Target, a BrnT family toxin from a Candidatus Aminicenantes bacterium: MKKVRFEWNKRKDLANFRNHGVAFDEAKTVFYDENAIEFYDEDHSLKEVRFLMIGLSSKLRILLVSYTVMEGKDEDIIRIISCRKATKNEQKIYFERLI

Starting nanobody: QVQLVESGGGLVQAGGSLRLSCAASGYTFDNGNVGWFRQAPGKEREGVAAMRPDGNVMLYADSVKGRFTISRDKGKNTVYLQMDSLKPEDTATYYCAARIRQYGGKSEKHWGQGTQVTVSS

The two are predicted to dock like this:
Amino acid sequence: MKKVRFEWNKRKDLANFRNHGVAFDEAKTVFYDENAIEFYDEDHSLKEVRFLMIGLSSKLRILLVSYTVMEGKDEDIIRIISCRKATKNEQKIYFERLI
Amino acid sequence: QVQLVESGGGLVQAGGSLRLSCAASGYTFDNGNVGWFRQAPGKEREGVAAMRPDGNVMLYADSVKGRFTISRDKGKNTVYLQMDSLKPEDTATYYCAARIRQYGGKSEKHWGQGTQVTVSS
Repeated sequence: MKKVRFEWNKRKDLANFRNHGVAFDEAKTVFYDENAIEFYDEDHSLKEVRFLMIGLSSKLRILLVSYTVMEGKDEDIIRIISCRKATKNEQKIYFERLI
Repeated sequence: QVQLVESGGGLVQAGGSLRLSCAASGYTFDNGNVGWFRQAPGKEREGVAAMRPDGNVMLYADSVKGRFTISRDKGKNTVYLQMDSLKPEDTATYYCAARIRQYGGKSEKHWGQGTQVTVSS
């Protein structure tokens, strides 16, 4: 049975919190949102595939999370790159997905 | 024959309160997600609040957190939006919408006709 783990760069986590008010510990909770929406990030997928996820965090706010996935034999690893609060348009997309 | 009918809109001064109602027929609100949406003239429709079938609140839009409350009365098959501390920027047509799960696992989105809320300064 394949497991999922999260990892991230600690310095990026601290900078992200300072710049956007979102910790990566909160961002990972978006991955447990059954209504989250995943997008392929064409603009940033130059050397490795990047994804964006719009979803509801444990603090009941909608986030955009940028991440990569590394597939392994026994587990997949989700590397969180950045996160921020969703824009008004992104929140609109999420709300309309719910209904 | 699912119908959603909003009511309770009107003209109110800034700082005031209104309670919107969404009465359902041909459907019960424990069947799927339900939400309140609004659209101001010249703007795109936006989500305001959403509730799961079990009655737990899913989320509120940032612009209304702490001021608006979604709730329901199962006995009356009605969902409410309590709007407090109203601001002129809350002026919009408010819509109730629900995802209706049908036999066989299919679902369809249904909208009410809307109720106008106008907040004067």

The site combines a hydrophobic patch near the target's C-terminus with a charged rim. Binder Leu59 (CDR2) lies against target Leu56, Ile62, Tyr94 and Phe95, while framework Phe37 covers target Phe95 and Ile99. Binder Glu44, Arg45 and Asp62 form salt bridges with target Lys92, Glu96 and Lys85, respectively. Numbering runs sequentially along each chain rather than by an antibody scheme. All structures and binding outcomes here are computed predictions, not assay results.

Trial 1 mutates binder Asn33 to Ile, Leu59 to Ile and Gly104 to Asn, which is predicted to strengthen binding. In CDR1, Ile33 exchanges a hydrogen bond to the backbone of target Leu98 for nonpolar packing against that residue, plausibly a better match for leucine. Ile59 keeps target Leu56, Ile62 and Phe95 but loses Tyr94, and position 104 makes no lasting contact. Binder Ala97 and Trp111 also reach target Ile99. This variant becomes the parent sequence.

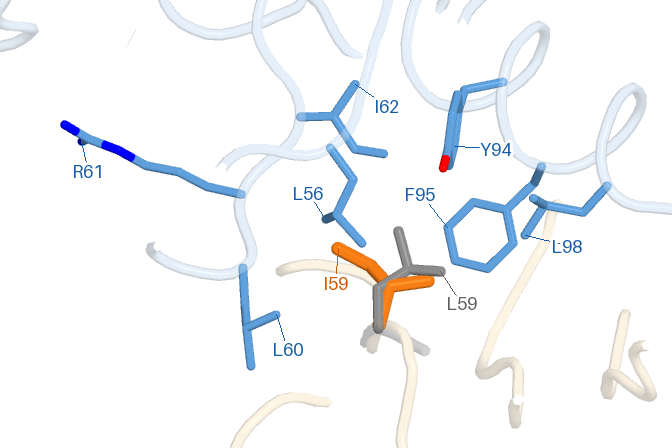
Leu59 to Ile among target Leu56, Ile62, Tyr94 and Phe95, with the old side chain gray, the new one orange and target residues blue. In every panel, a dashed line is a polar contact in that particular model; the text follows the consensus of the predictions, so the two can differ.

Trial 2, binder Arg52 to Lys and Tyr103 to Glu, is predicted to bind more tightly than the parent sequence. Arg52 only grazed target Leu56, whereas Lys52 forms a salt bridge with target Asp33 and a hydrogen bond to Asn35. Position 103 stays off the target, so these polar contacts are the likelier cause. Binder Ala50 also meets target Phe95 and Ile59 regains Tyr94, although Met58 and Trp111 lose packing. Both mutations are kept.

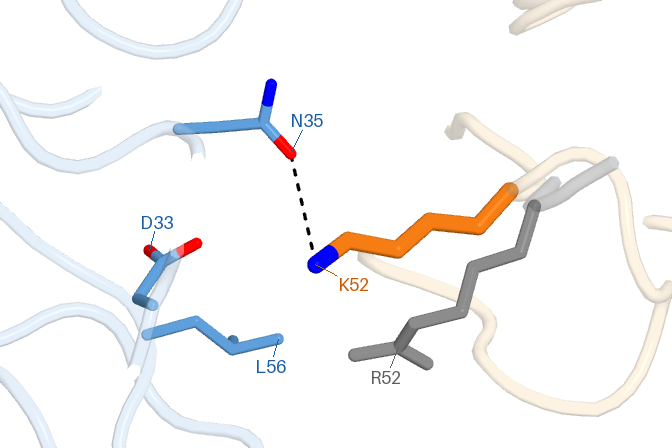
Arg52 to Lys, with target Asp33, Asn35 and Leu56.

Trial 3 changes binder Ile33 to Val and Arg99 to Pro and is far inferior by the score. Val33 still touches target Leu98. In CDR3, Pro99 stays against target Ile99 but cannot donate the hydrogen bonds that arginine made to the backbone of target Arg97 and Leu98. Salt bridges from binder Lys52 to target Asp33 and binder Glu46 to target Lys88 also disappear. The parent sequence stands.

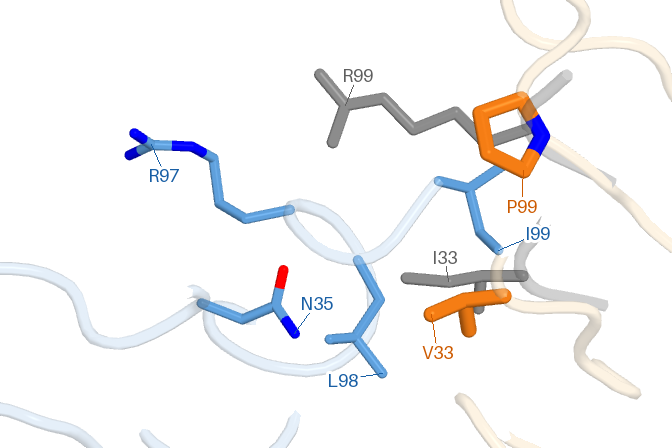
Arg99 to Pro and Ile33 to Val, with target Arg97, Leu98 and Ile99.

In trial 4, binder Ala98 to Asp with Arg99 to Lys is predicted to weaken binding, and neither is kept. Lys99 preserves the charge and the packing on target Ile99 but loses the backbone hydrogen bonds, suggesting that arginine's guanidinium group matters beyond its charge. Asp98, like alanine, only brushes target Ile99. Binder Lys52 also loses both its polar partners.

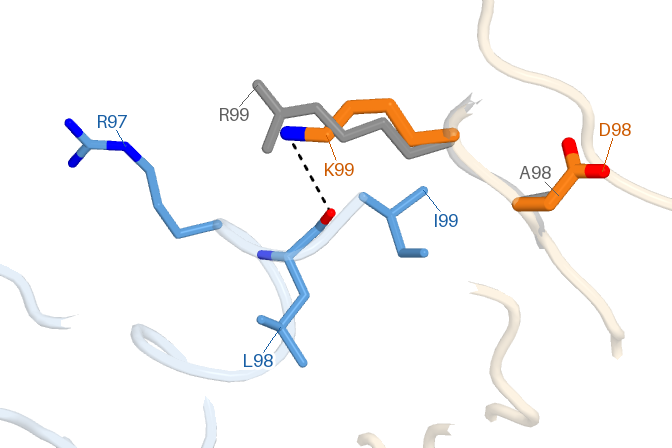
Arg99 to Lys and Ala98 to Asp, with target Arg97, Leu98 and Ile99.

Trial 5, binder Ile33 to Leu and Ala98 to Ser, is inferior by the score and is discarded. Leu33 still meets target Leu98, and position 98 remains marginal. The losses lie elsewhere, in the salt bridges of binder Glu46 and Lys52 and the packing of Ala50 on target Phe95, which may reflect a shift in how the binder sits.

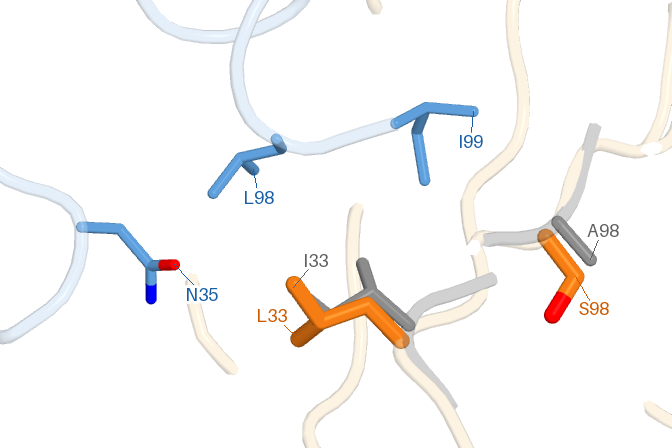
Ile33 to Leu and Ala98 to Ser, with target Asn35, Leu98 and Ile99.

Trial 6 mutates binder Ala98 to Tyr and Lys109 to Phe and is predicted to bind far more weakly. In the parent sequence, which is retained, Lys109 rests against target Ile99 and Ala98 skims it. The variant has no reliably modelled complex, so crowding of CDR3 by the aromatic rings is only a possible explanation.

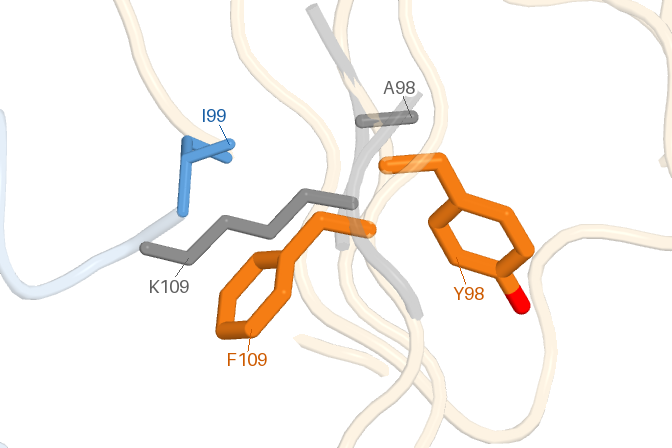
Lys109 to Phe and Ala98 to Tyr, with target Ile99.

Trial 7, binder Gly55 to Lys and Val57 to Ile, is superior by the score. Glycine made no stable contact, but Lys55 reaches target Glu34 in a salt bridge, adding positive charge beside this acidic loop. Ile57, like valine, lies just within reach of target Leu56 and Leu60. Binder Ile33 gains contact with target Ile99, and Lys109 hydrogen-bonds to that residue's backbone. Both mutations join the parent sequence.

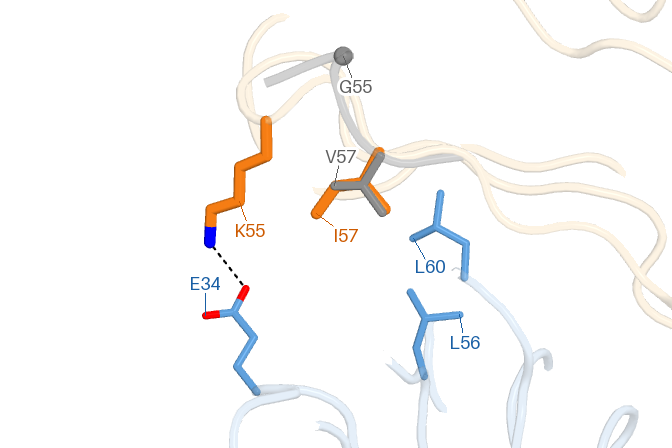
Val57 to Ile and Gly55 to Lys, with target Glu34, Leu56 and Leu60.

In trial 8, binder Lys55 to His and Arg99 to Trp are predicted to weaken binding greatly and are dropped. Mostly neutral histidine is a poor substitute in the salt bridge to target Glu34, and rigid tryptophan is unlikely to reproduce arginine's hydrogen bond to the target Leu98 backbone. The variant cannot be placed with confidence, so both explanations are inferences.

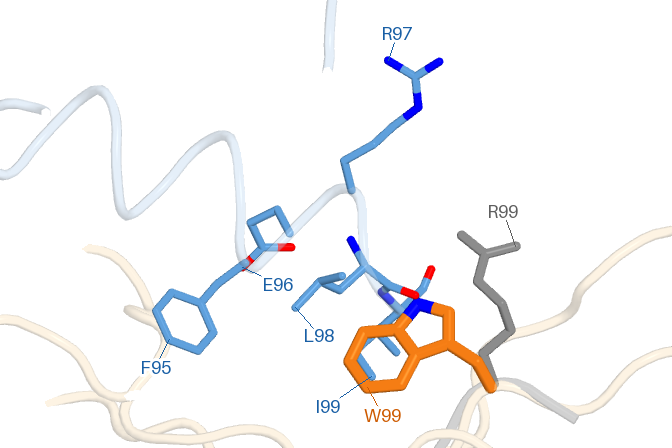
Arg99 to Trp, laid onto the parent sequence's pose, with target Phe95 through Ile99.

Trial 9 changes binder Pro53 to Val and Asn56 to Gly and is predicted to bind more tightly, so both are carried forward. Neither CDR2 position engages the target steadily before or after, and binder Lys109 loses its hydrogen bond. The contacts do not explain the gain, though the loop's conformational preferences may have changed.

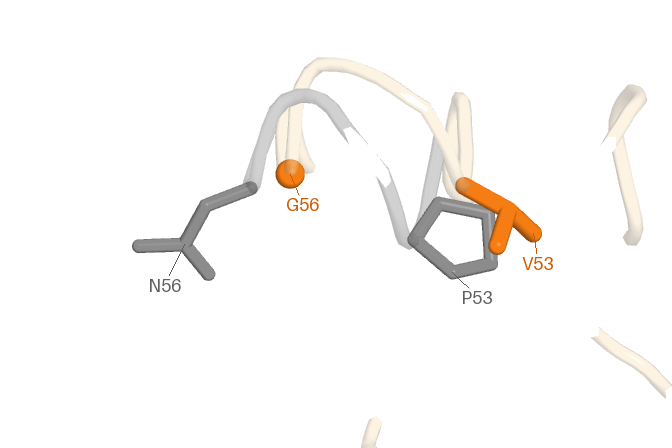
Pro53 to Val and Asn56 to Gly, with no target residue near enough to draw.

Trial 10, binder Gly32 to Ala, Met58 to Leu and Ile100 to Leu, leaves predicted binding essentially unchanged. Positions 32 and 100 stay clear of the target, and either side chain at 58 only grazes target Leu60. The parent sequence stays as it is.

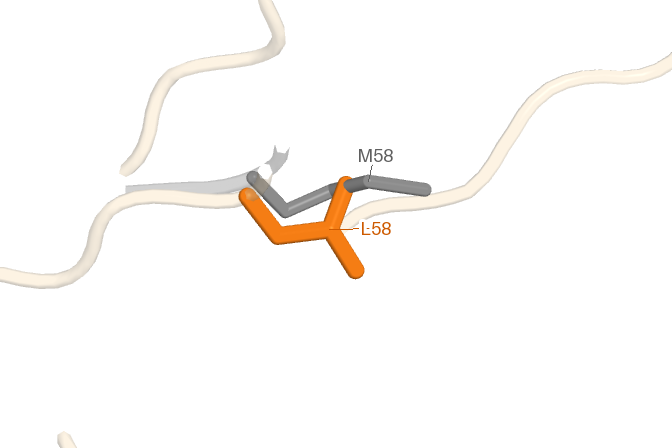
Met58 to Leu, with no target residue near enough to draw.

Trial 11 mutates binder Ile59 to Phe and Ala97 to Phe and is far inferior by the score. Ile59 had fitted among target Leu56, Ile62, Tyr94 and Phe95, and Ala97 against target Ile99. Either place may lack room for a ring, but no dependable complex emerges to show which. Neither mutation is kept.

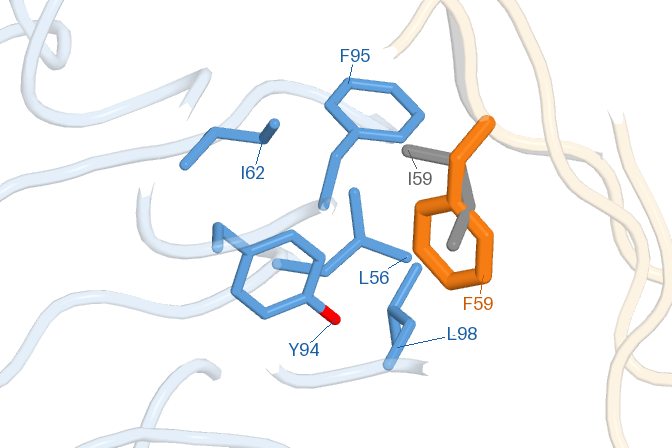
Ile59 to Phe, laid onto the parent sequence's pose, with target Leu56, Ile62, Tyr94 and Phe95.

Trial 12, binder Ala50 to Val and Ile59 back to Leu, is predicted to bind more weakly and is set aside. Leu59 has the same partners as isoleucine, and Val50 adds target Leu98 to its contact with Phe95. However, binder Asp62 loses its packing and backbone hydrogen bond with target Gln91. The altered shapes may disturb the neighboring fit despite the extra hydrophobic contact.

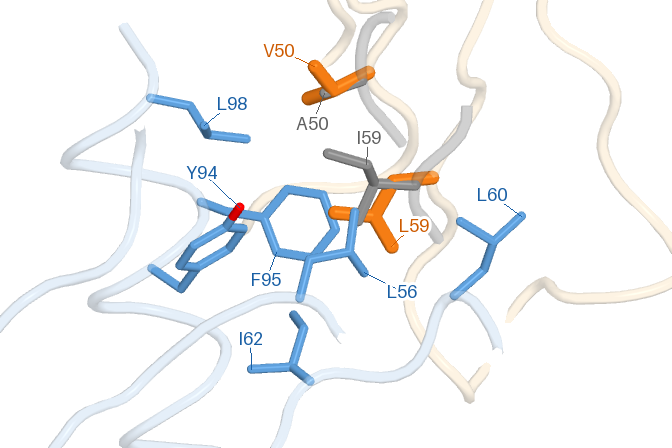
Ile59 to Leu and Ala50 to Val, with target Leu56, Ile62, Tyr94, Phe95 and Leu98.

In trial 13, binder Ile33 to Phe with Arg99 to Glu is predicted to weaken binding sharply, and the parent sequence remains. The binder's placement becomes uncertain. Phenylalanine may be too bulky beside target Leu98, while glutamate cannot donate arginine's hydrogen bond and brings negative charge near the target's C-terminus.

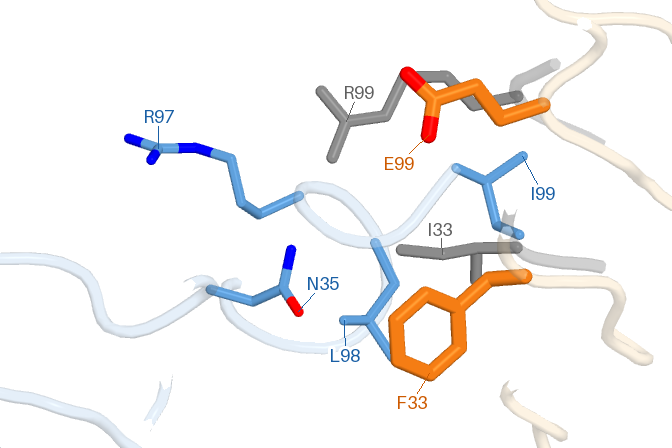
Ile33 to Phe and Arg99 to Glu, with target Arg97, Leu98 and Ile99.

Trial 14 changes binder Ile33 to Thr and Ala98 to Pro, is far inferior by the score, and is not adopted. No trustworthy binding mode is found. Threonine offers target Leu98 less nonpolar surface, and proline could distort the binder's backbone immediately before Arg99.

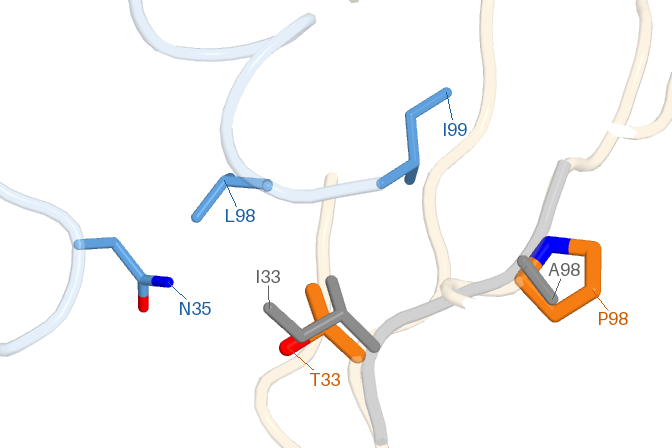
Ile33 to Thr and Ala98 to Pro, with target Asn35, Leu98 and Ile99.

Trial 15, binder Arg101 to Phe and Gln102 to Tyr, is about level with the parent sequence by the score and does not replace it. Neither the old nor the new residues hold a contact with the target, so aromatic rings in this part of CDR3 apparently find no partner.

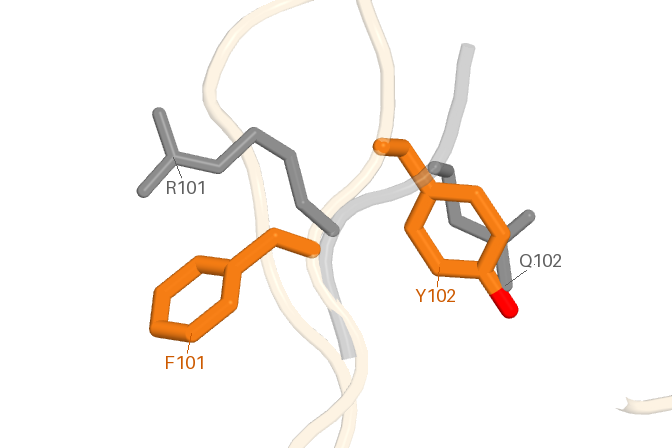
Arg101 to Phe and Gln102 to Tyr, with no target residue near enough to draw.

In trial 16, binder Asp54 to Arg and Met58 to Leu make little difference to predicted binding and are not kept. Position 54 has no stable partner with either charge, and position 58 again only skims target Leu60. Adding positive charge to CDR2 is apparently not enough by itself.

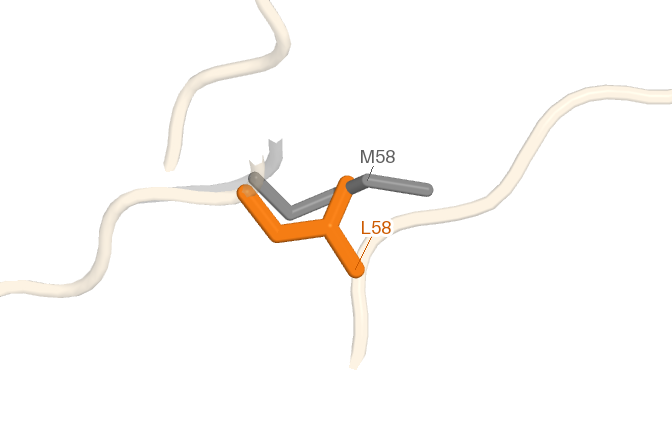
Met58 to Leu, with no target residue near enough to draw.

Trial 17 mutates binder Ile33 to Leu and Lys55 to Arg and is predicted to weaken binding, leaving the parent sequence in place. Arg55 forms a salt bridge with target Glu34, which Lys55 now barely reaches, and Leu33 still contacts target Leu98. Binder Ala97 and Trp111, however, lose target Ile99. Together with trial 5, this suggests that isoleucine's shape suits position 33 better, although neither trial isolates it.

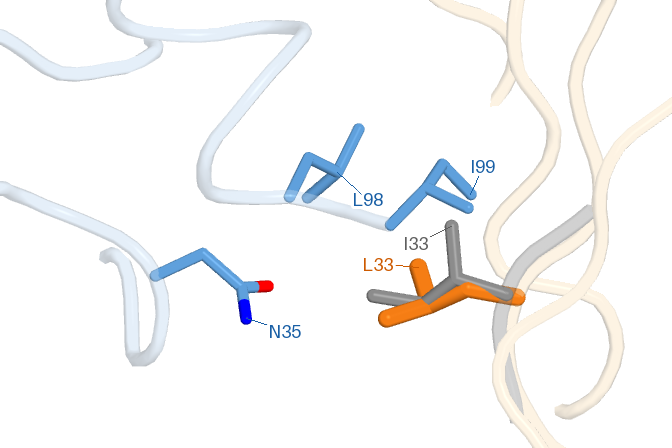
Ile33 to Leu, with target Asn35, Leu98 and Ile99.

The best design overall combines the mutations of trials 1, 2, 7 and 9. It has a confidently modelled interface and is predicted to bind much more tightly than the starting nanobody: QVQLVESGGGLVQAGGSLRLSCAASGYTFDNGIVGWFRQAPGKEREGVAAMKVDKGIMIYADSVKGRFTISRDKGKNTVYLQMDSLKPEDTATYYCAARIRQENGKSEKHWGQGTQVTVSS

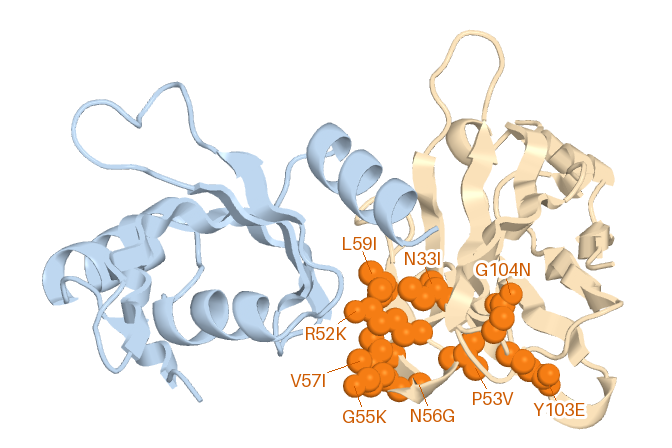
The final complex, with the target pale blue, the binder pale orange and side chains that differ from the start as orange spheres.

Against this target, the predictions favor close, modestly sized packing on the hydrophobic patch. Binder Ile59 serves target Leu56, Ile62, Tyr94 and Phe95, Ala50 meets Phe95, and Ile33 covers Leu98. Target Ile99 is surrounded by binder Phe37, Ala97, Arg99, Lys109 and Trp111, with Arg99 also hydrogen-bonding to the target Leu98 backbone. At the rim, they favor complementary charges: binder Lys52 for target Asp33 and Asn35, and binder Glu44, Arg45, Glu46 and Asp62 for target Lys92, Glu96, Lys88 and Lys85, respectively. The salt bridge from binder Lys55 to target Glu34 is less dependable.

The predictions disfavor replacing binder Arg99, Ile33 or Ala98, and putting aromatic rings at binder positions 59, 97 or 109, while the changes tried at 32, 54, 58 and 100 to 102 matter little. Because every trial combines mutations, these preferences for individual positions remain inferences.